# Reviewing a nanobody against a DUF4258 domain protein

A tyrosine on one of the target's strands offered a broad aromatic face, and the starting nanobody rested its CDR2 loop against it. The target was a DUF4258 domain-containing protein from Pseudomonadota. All structures and binding outcomes here were computed, not measured.

Target sequence: MNITHHGELRQQQRGIPSAIVDLVLTYGSRVYDNQGGVTKYLDRRSRKAIERDKGREFVKRYSNQMNVYVVQSAIDGRVITCGHRHTRINRH

Starting nanobody: QVQLQESGGGLVQPGGSLRLSCAASGTILRINAVGWYRQAPGKERELVASINPLDETRYAESVEGRFTISRDNVKNTLYLQMNSLKPEDTAMYYCRDDTMDSWGQGTQVTVSS

Predicted complex (target, then binder):
């Protein structure tokens, strides 16, 4: 995983397994900002793709750990930070 | 070196409105979880509102529906719109991202008739 020192500290502090960060990077939907960053997160389409590749039981087992976001630099691809999403806030 | 500077506080009557601003340098607000906190005399500091990189927001129950947090990514500035202000909202207000070890001077909000 290509991650900054700050991102590594936040991953450890927030208890986000590297395997979950890798899922977000591989399958996540993207929200771009205007300033060189991209935030990724797992949505319904992401979960379907994970289920297709890794199976339904994998998704069920890890479902409670998938509500995370990952911020990645658009310039060098490093993970800058990650965190837990807020449930049911603002209903995008 | 991260610096956040709060402004926009003042004296206001109950029912009034204020907008607080937090100008940031040395950090990029859009990539951090950032929020507003307040501390009234004799009380512990409490979270008022927060916003994360997905623009997901969270509010203290006592301010929900009255306060709105927002972020201007071009200006790298955090805002708190405070409507329907009550005397119990009187406090020193601070902005902070989750990487900071210390607090700024804050901005005083006083709600009094």
């Amino acid at each position: 995983m290509n991650i900054t020192h700050h991102g590594e500290l936040r991953q450890q502090q927030r208890g986000i397994p590297s395997a979950i960060v890798d899922l977000v990077l591989t399958y996540g939907s993207r929200v771009y900002d205007n300033q060189g960053g991209v935030t990724k997160y797992l949505d319904r389409r992401s979960r379907k793709a994970i289920e297709r590749d890794k199976g339904r039981e994998f998704v069920k087992r890890y479902s409670n750990q998938m509500n995370v976001y990952v911020v990645q630099s658009a310039i060098d691809g490093r993970v800058i930070t990650c965190g837990h999403r807020h449930t049911r806030i603002n209903r995008h | 070196q991260v610096q956040l500077q709060e402004s926009g506080g003042g004296l206001v009557q109950p029912g009034g409105s204020l907008r607080l601003s937090c100008a940031a340098s040395g950090t990029i607000l859009r990539i951090n979880a950032v929020g507003w906190y307040r501390q009234a005399p004799g009380k512990e500091r409490e979270l008022v509102a927060s916003i994360n990189p997905l623009d997901e927001t969270r509010y203290a129950e006592s301010v929900e529906g009255r306060f709105t947090i927002s972020r201007d990514n071009v200006k790298n500035t955090l805002y708190l719109q405070m409507n329907s202000l009550k005397p119990e909202d009187t406090a020193m207000y601070y902005c902070r991202d989750d990487t900071m070890d210390s607090w700024g001077q804050g901005t005083q909000v006083t709600v009094s008739s």

Numbering runs sequentially along each chain, not by an antibody scheme. In CDR2, binder Asn52, Pro53 and Leu54 lay against that tyrosine, target Tyr69, while Glu56 and Arg58 met the loop carrying target His86. CDR1 reached target Asp33, Val71 and Ile80, and CDR3 met target Arg10 and Arg14. Each variant was built on the best design so far and compared with it, and only improvements were carried forward.

## Asparagine 52 to glycine, aspartate 55 to glutamate

Together, these changes were predicted to impair binding. Binder Asn52 had rested against target Tyr69 and His86, whereas Asp55 had no stable partner. The variant could not be placed reliably. Glycine may have left a gap and loosened the loop, though the two changes were not separated.

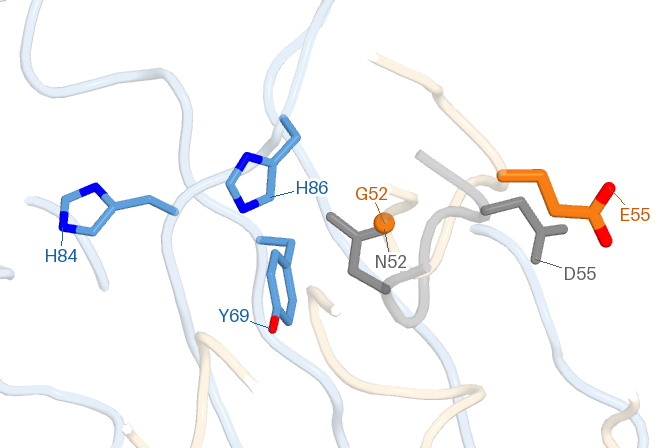
Asparagine 52 to glycine and aspartate 55 to glutamate near target Tyr69 and His86, with old side chains gray, new ones orange and target residues blue. In every panel, a dashed line is a polar contact in that particular model; only those that persist from model to model count as bonds in the text.

## Serine 50 to threonine, glutamate 56 to proline

In the model, this pair weakened binding. Binder Ser50 had only grazed target His86, but Glu56 had formed a salt bridge with target Arg85 and a hydrogen bond to the His86 backbone. Proline can supply neither and constrains the loop, which may explain why no dependable complex emerged.

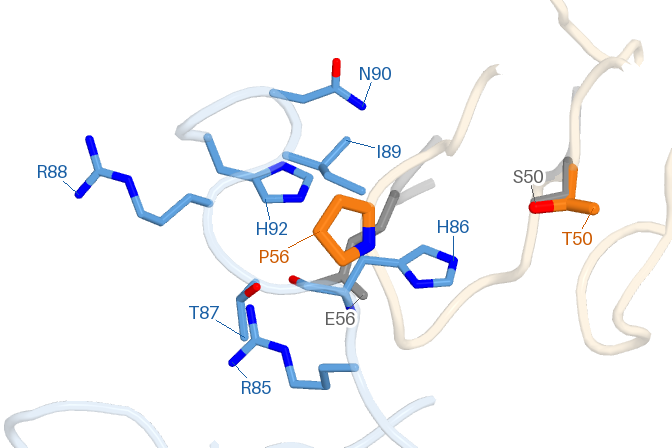
Serine 50 to threonine and glutamate 56 to proline, laid onto the earlier pose beside target Arg85 and His86.

## Arginine 58 to lysine

The predicted effect of this change was essentially nil. Binder Lys58 still leaned on target His86 but lacked the arginine's hydrogen bond, suggesting that the bond contributed little.

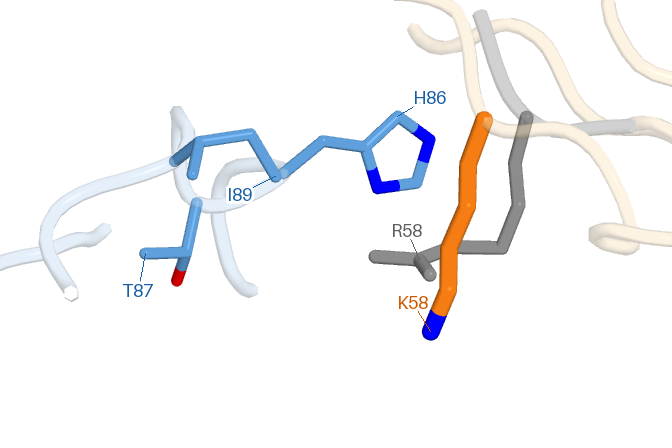
Arginine 58 to lysine beside target His86, Thr87 and Ile89.

## Isoleucine 31 to threonine, asparagine 52 to tyrosine

This pair amounted to a downgrade in predicted binding, with no settled position on the target. Binder Ile31 had covered the hydrophobic target residues Val71 and Ile80, which threonine would suit less well. Tyr52 also added bulk beside target Tyr69 and His86. Either could have been responsible.

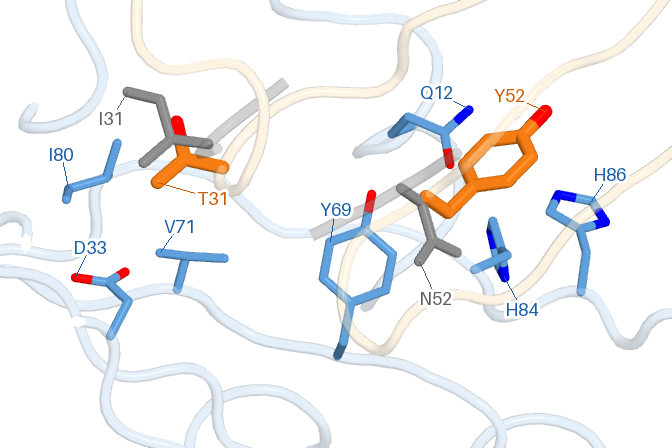
Isoleucine 31 to threonine and asparagine 52 to tyrosine near target Tyr69, Val71, Ile80 and His86.

## Arginine 58 to serine, aspartate 98 to glutamate

The computed consequence was a gain in binding, and both changes were kept. The binder shifted, with Ser58 brushing target Asn90 where the arginine had held His86. Glu98 just reached target Gln12, and the aspartate's salt bridge to target Arg14 was gone. These fainter contacts did not explain the gain.

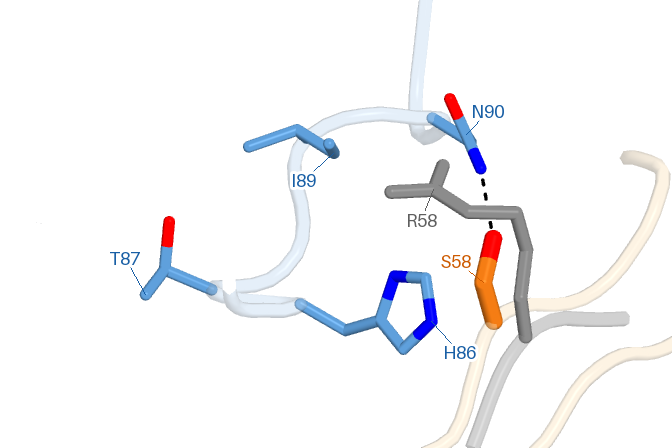
Arginine 58 to serine near target His86, Thr87 and Asn90.

## Arginine 30 to lysine, serine 50 to arginine

These changes harmed modelled binding, and the variant's placement was uncertain. Binder Arg30 had lain against target Asp33, and lysine preserved its charge. Ser50 had no lasting target contact, so a long, charged arginine there may have crowded CDR2.

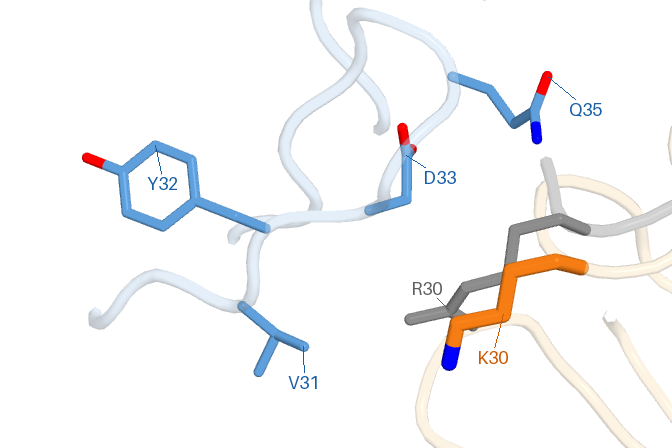
Arginine 30 to lysine near target Asp33 and Gln35.

## Asparagine 52 to tyrosine

Alone, this change sharply weakened modelled binding. Binder Asn52 had sat against target Tyr69, and its replacement gave no trustworthy pose. Since variants with glycine and tyrosine both lost ground, the position seemed to need a compact polar side chain.

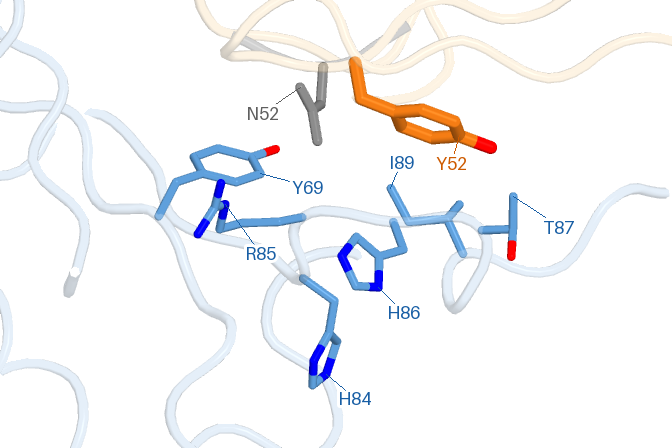
Asparagine 52 to tyrosine near target Tyr69, His84 and His86.

## Glutamate 56 to aspartate, serine 58 to methionine

The predicted effect was strongly unfavorable, leaving no reliable complex to inspect. Binder Glu56 had paired with target Arg85 and touched His86, and aspartate kept the charge with less reach. Methionine put a longer, nonpolar chain where binder Ser58 had skimmed target Asn90. This variant could not apportion the loss.

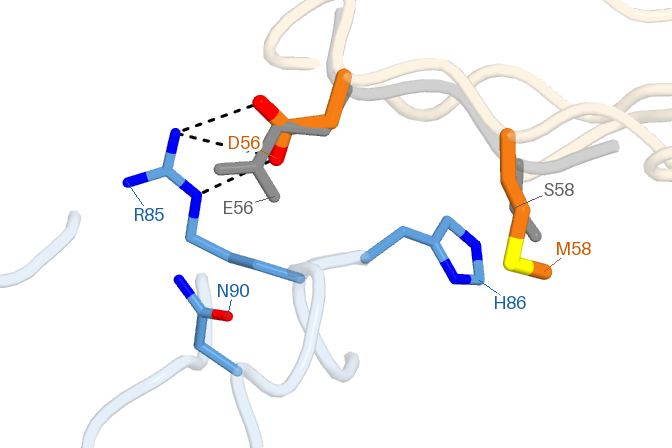
Glutamate 56 to aspartate and serine 58 to methionine near target Arg85, His86 and Asn90.

## Isoleucine 31 to tryptophan

This change was a major upgrade in predicted binding and was carried forward. In the best design so far, binder Ile31 had contacted only target Val71. Trp31 spread over target Gln35, Val71 and Ile80 and hydrogen-bonded to target Asp33. The indole likely suited a hydrophobic patch with an acidic edge, since it combines a broad ring with an NH donor.

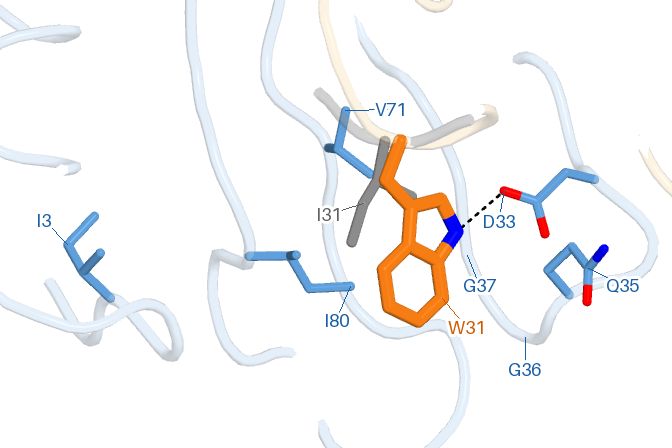
Isoleucine 31 to tryptophan among target Asp33, Gln35, Val71 and Ile80.

## Arginine 30 to lysine, threonine 57 to serine

These changes made no clear difference to computed binding. Binder Lys30 stayed on target Asp33 but let go of Gln35, and Ser57 lost the threonine's glancing touch on target His86. Lysine's acceptability here pointed toward binder Arg50 as the earlier problem.

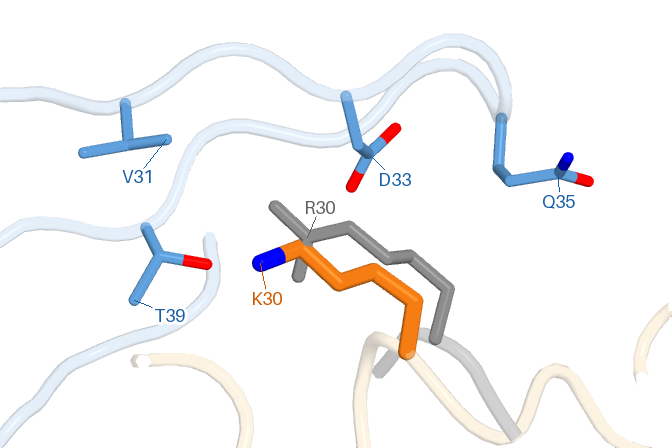
Arginine 30 to lysine beside target Asp33 and Gln35.

## Arginine 30 to glutamate, glutamate 98 to valine

This pair was predicted to impair binding severely, and no convincing pose was found. Binder Arg30 had rested on target Asp33 and Gln35, so glutamate may have been repelled by the aspartate. Val98 also removed a polar group near target Gln12, and its share was unknown.

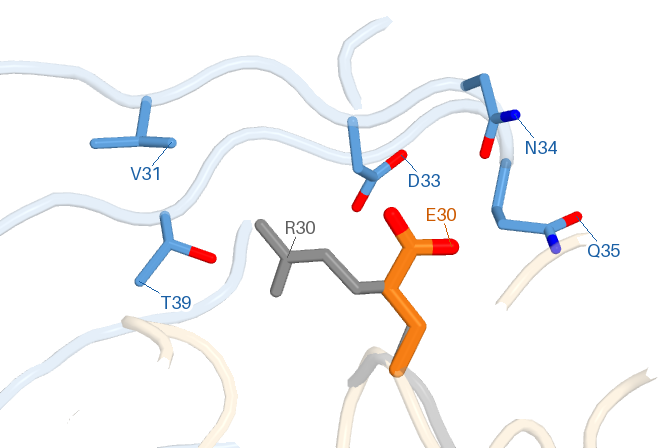
Arginine 30 to glutamate, laid onto the earlier pose near target Asp33 and Gln35.

## Glutamate 56 to aspartate, methionine 100 to arginine

In the model, these changes left binding about as it was. Binder Asp56 retained the salt bridge to target Arg85 while losing His86. Arg100 found no regular partner where methionine had grazed target His5 and His6. Either acid seemed workable at binder position 56, casting suspicion back on Met58.

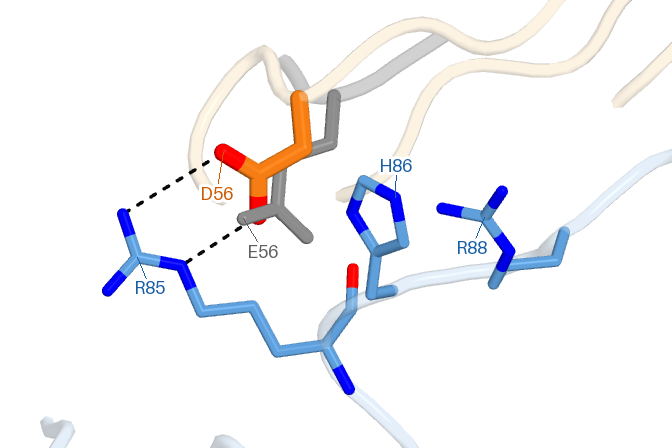
Glutamate 56 to aspartate beside target Arg85 and His86.

## Isoleucine 51 to glutamine, leucine 54 to phenylalanine

The expected effect on binding was highly unfavorable, and the variant could not be positioned with confidence. Binder Leu54 had nestled among target Thr39, Tyr41, Tyr69 and Arg85, where phenylalanine may not have fitted. Binder Ile51 scarcely met target His86, but this position usually faces the nanobody core, so glutamine could have unsettled CDR2.

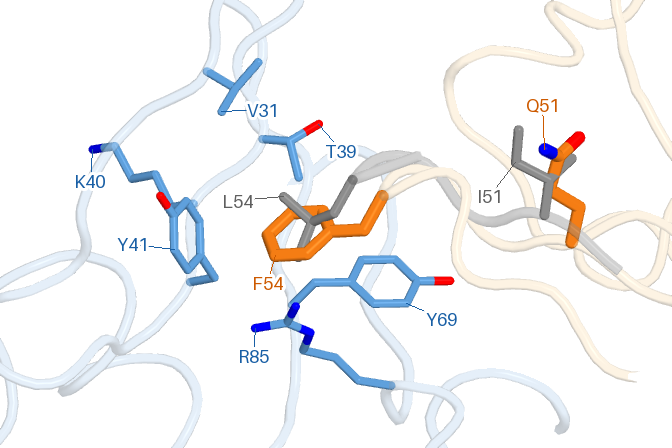
Isoleucine 51 to glutamine and leucine 54 to phenylalanine near target Thr39, Tyr41, Tyr69 and Arg85.

## Asparagine 32 to glutamine, alanine 33 to tyrosine

This pair was an upgrade in modelled binding, and both changes were retained. Binder Tyr33 lay against target Gln12, whereas the alanine had only brushed target Tyr69. Binder position 32 traded a faint touch on target Thr81 for one on Ile80.

The pose moved, bringing binder Trp31 onto target Gly36 and letting binder Glu98 hydrogen-bond to target Thr81. Binder Arg30 and Trp31 left target Gln35, and Glu56 stopped packing against target His86. The gain may have come from this reseating as much as from either side chain.

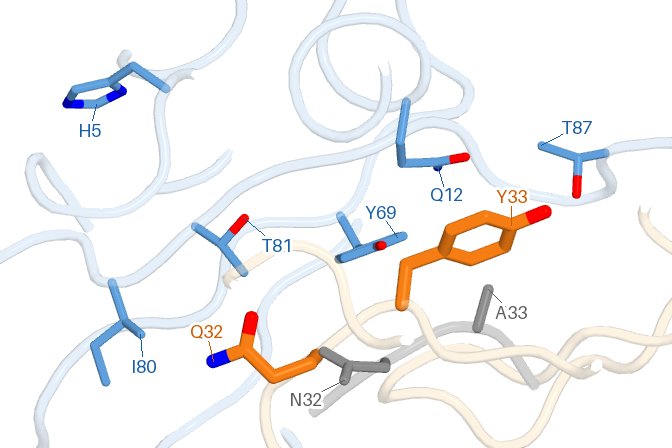
Asparagine 32 to glutamine and alanine 33 to tyrosine near target Gln12, Tyr69, Ile80 and Thr81.

## Arginine 30 to asparagine, tryptophan 31 to valine

The computed result was a large loss of binding. Binder Asn30 added a hydrogen bond to the target Asp33 backbone and contact with Gln35. Val31 still touched target Asp33 and Val71, but lacked the indole's hydrogen bond and its cover of Gly36, Gly37 and Ile80. That lost coverage was the likelier cause.

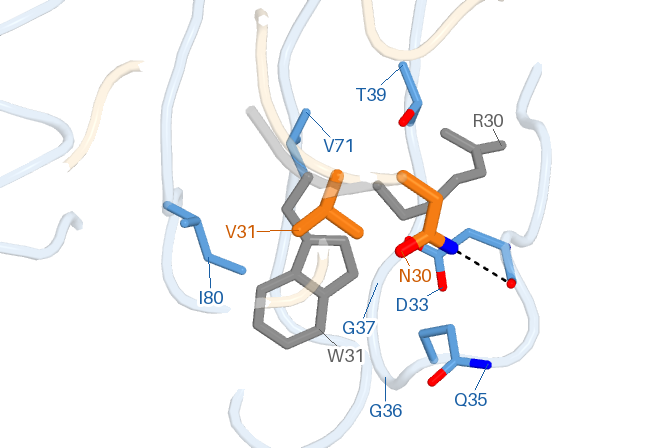
Arginine 30 to asparagine and tryptophan 31 to valine near target Asp33, Gly36, Val71 and Ile80.

## Isoleucine 28 to asparagine, glutamate 98 to aspartate

These changes greatly reduced predicted binding. Binder Asn28 hydrogen-bonded to target Gln35, where isoleucine had packed. Asp98, perhaps too short, lost target Thr81 and only skirted Arg10, Gln11 and Gln12. As the binder shifted, Trp31 left target Gly36 and Ser58 lost a hydrogen bond to the target Thr87 backbone. Neither change could be blamed alone.

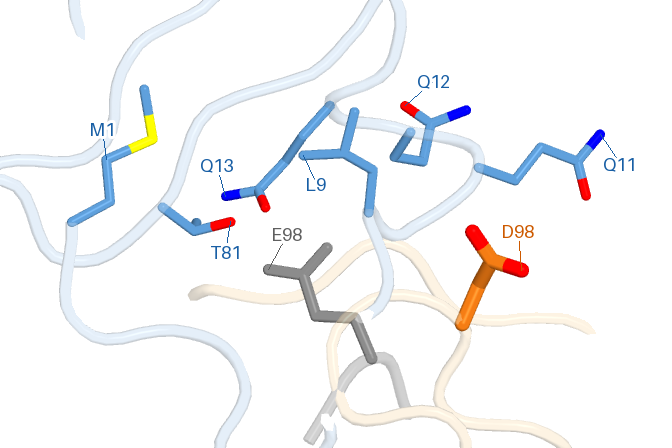
Glutamate 98 to aspartate near target Gln11, Gln12 and Thr81.

## Tryptophan 31 to serine, serine 58 to threonine

This pair markedly weakened predicted binding. Binder Ser31 kept a hydrogen bond to target Asp33 but none of the ring's packing, suggesting that the bond alone was insufficient. Binder Thr58 merely grazed target His86, where serine had hydrogen-bonded to Thr87 and touched Ile89. The pose also moved, separating binder Leu47 from target Ile89 and binder Glu98 from target Thr81.

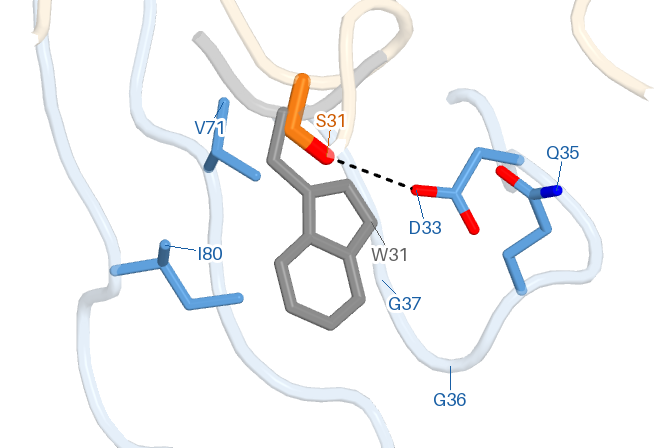
Tryptophan 31 to serine near target Asp33, Val71 and Ile80.

## The resulting design and what the target wanted

The best design overall carried Trp31, Gln32, Tyr33, Ser58 and Glu98. Its interface was modelled with confidence, and its predicted binding was far better than at the start.

Final nanobody: QVQLQESGGGLVQPGGSLRLSCAASGTILRWQYVGWYRQAPGKERELVASINPLDETSYAESVEGRFTISRDNVKNTLYLQMNSLKPEDTAMYYCRDETMDSWGQGTQVTVSS

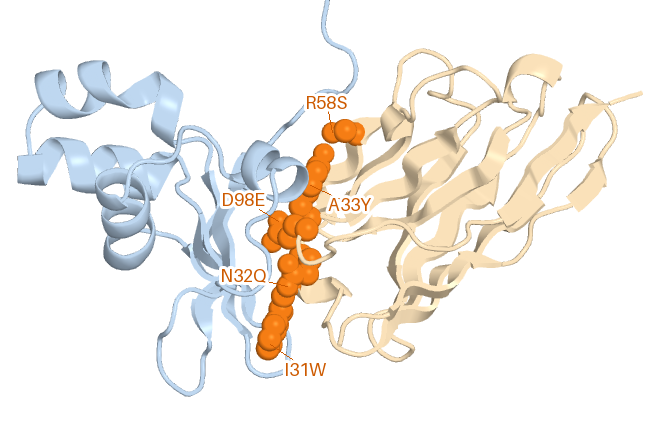
The final complex, with the target pale blue, the binder pale orange and side chains that differ from the start as orange spheres.

The predictions most clearly favored tryptophan at binder position 31, covering target Gly36, Gly37, Val71 and Ile80 while hydrogen-bonding to Asp33. Around target Tyr69, they favored keeping binder Asn52, Pro53 and Leu54, with an acid at position 56 facing target Arg85. Arginine or lysine suited binder position 30, beside target Asp33.

Evidence from paired changes also supported binder Tyr33 against target Gln12, a small polar Ser58 at target Thr87, and Glu98 reaching target Thr81. The predictions argued against shrinking binder residue 31 or putting tyrosine at 52. Less certainly, they disfavored an acid at 30, arginine at 50, a polar residue at 51, glycine at 52, phenylalanine at 54, proline at 56, methionine or threonine at 58, and shorter side chains at 98.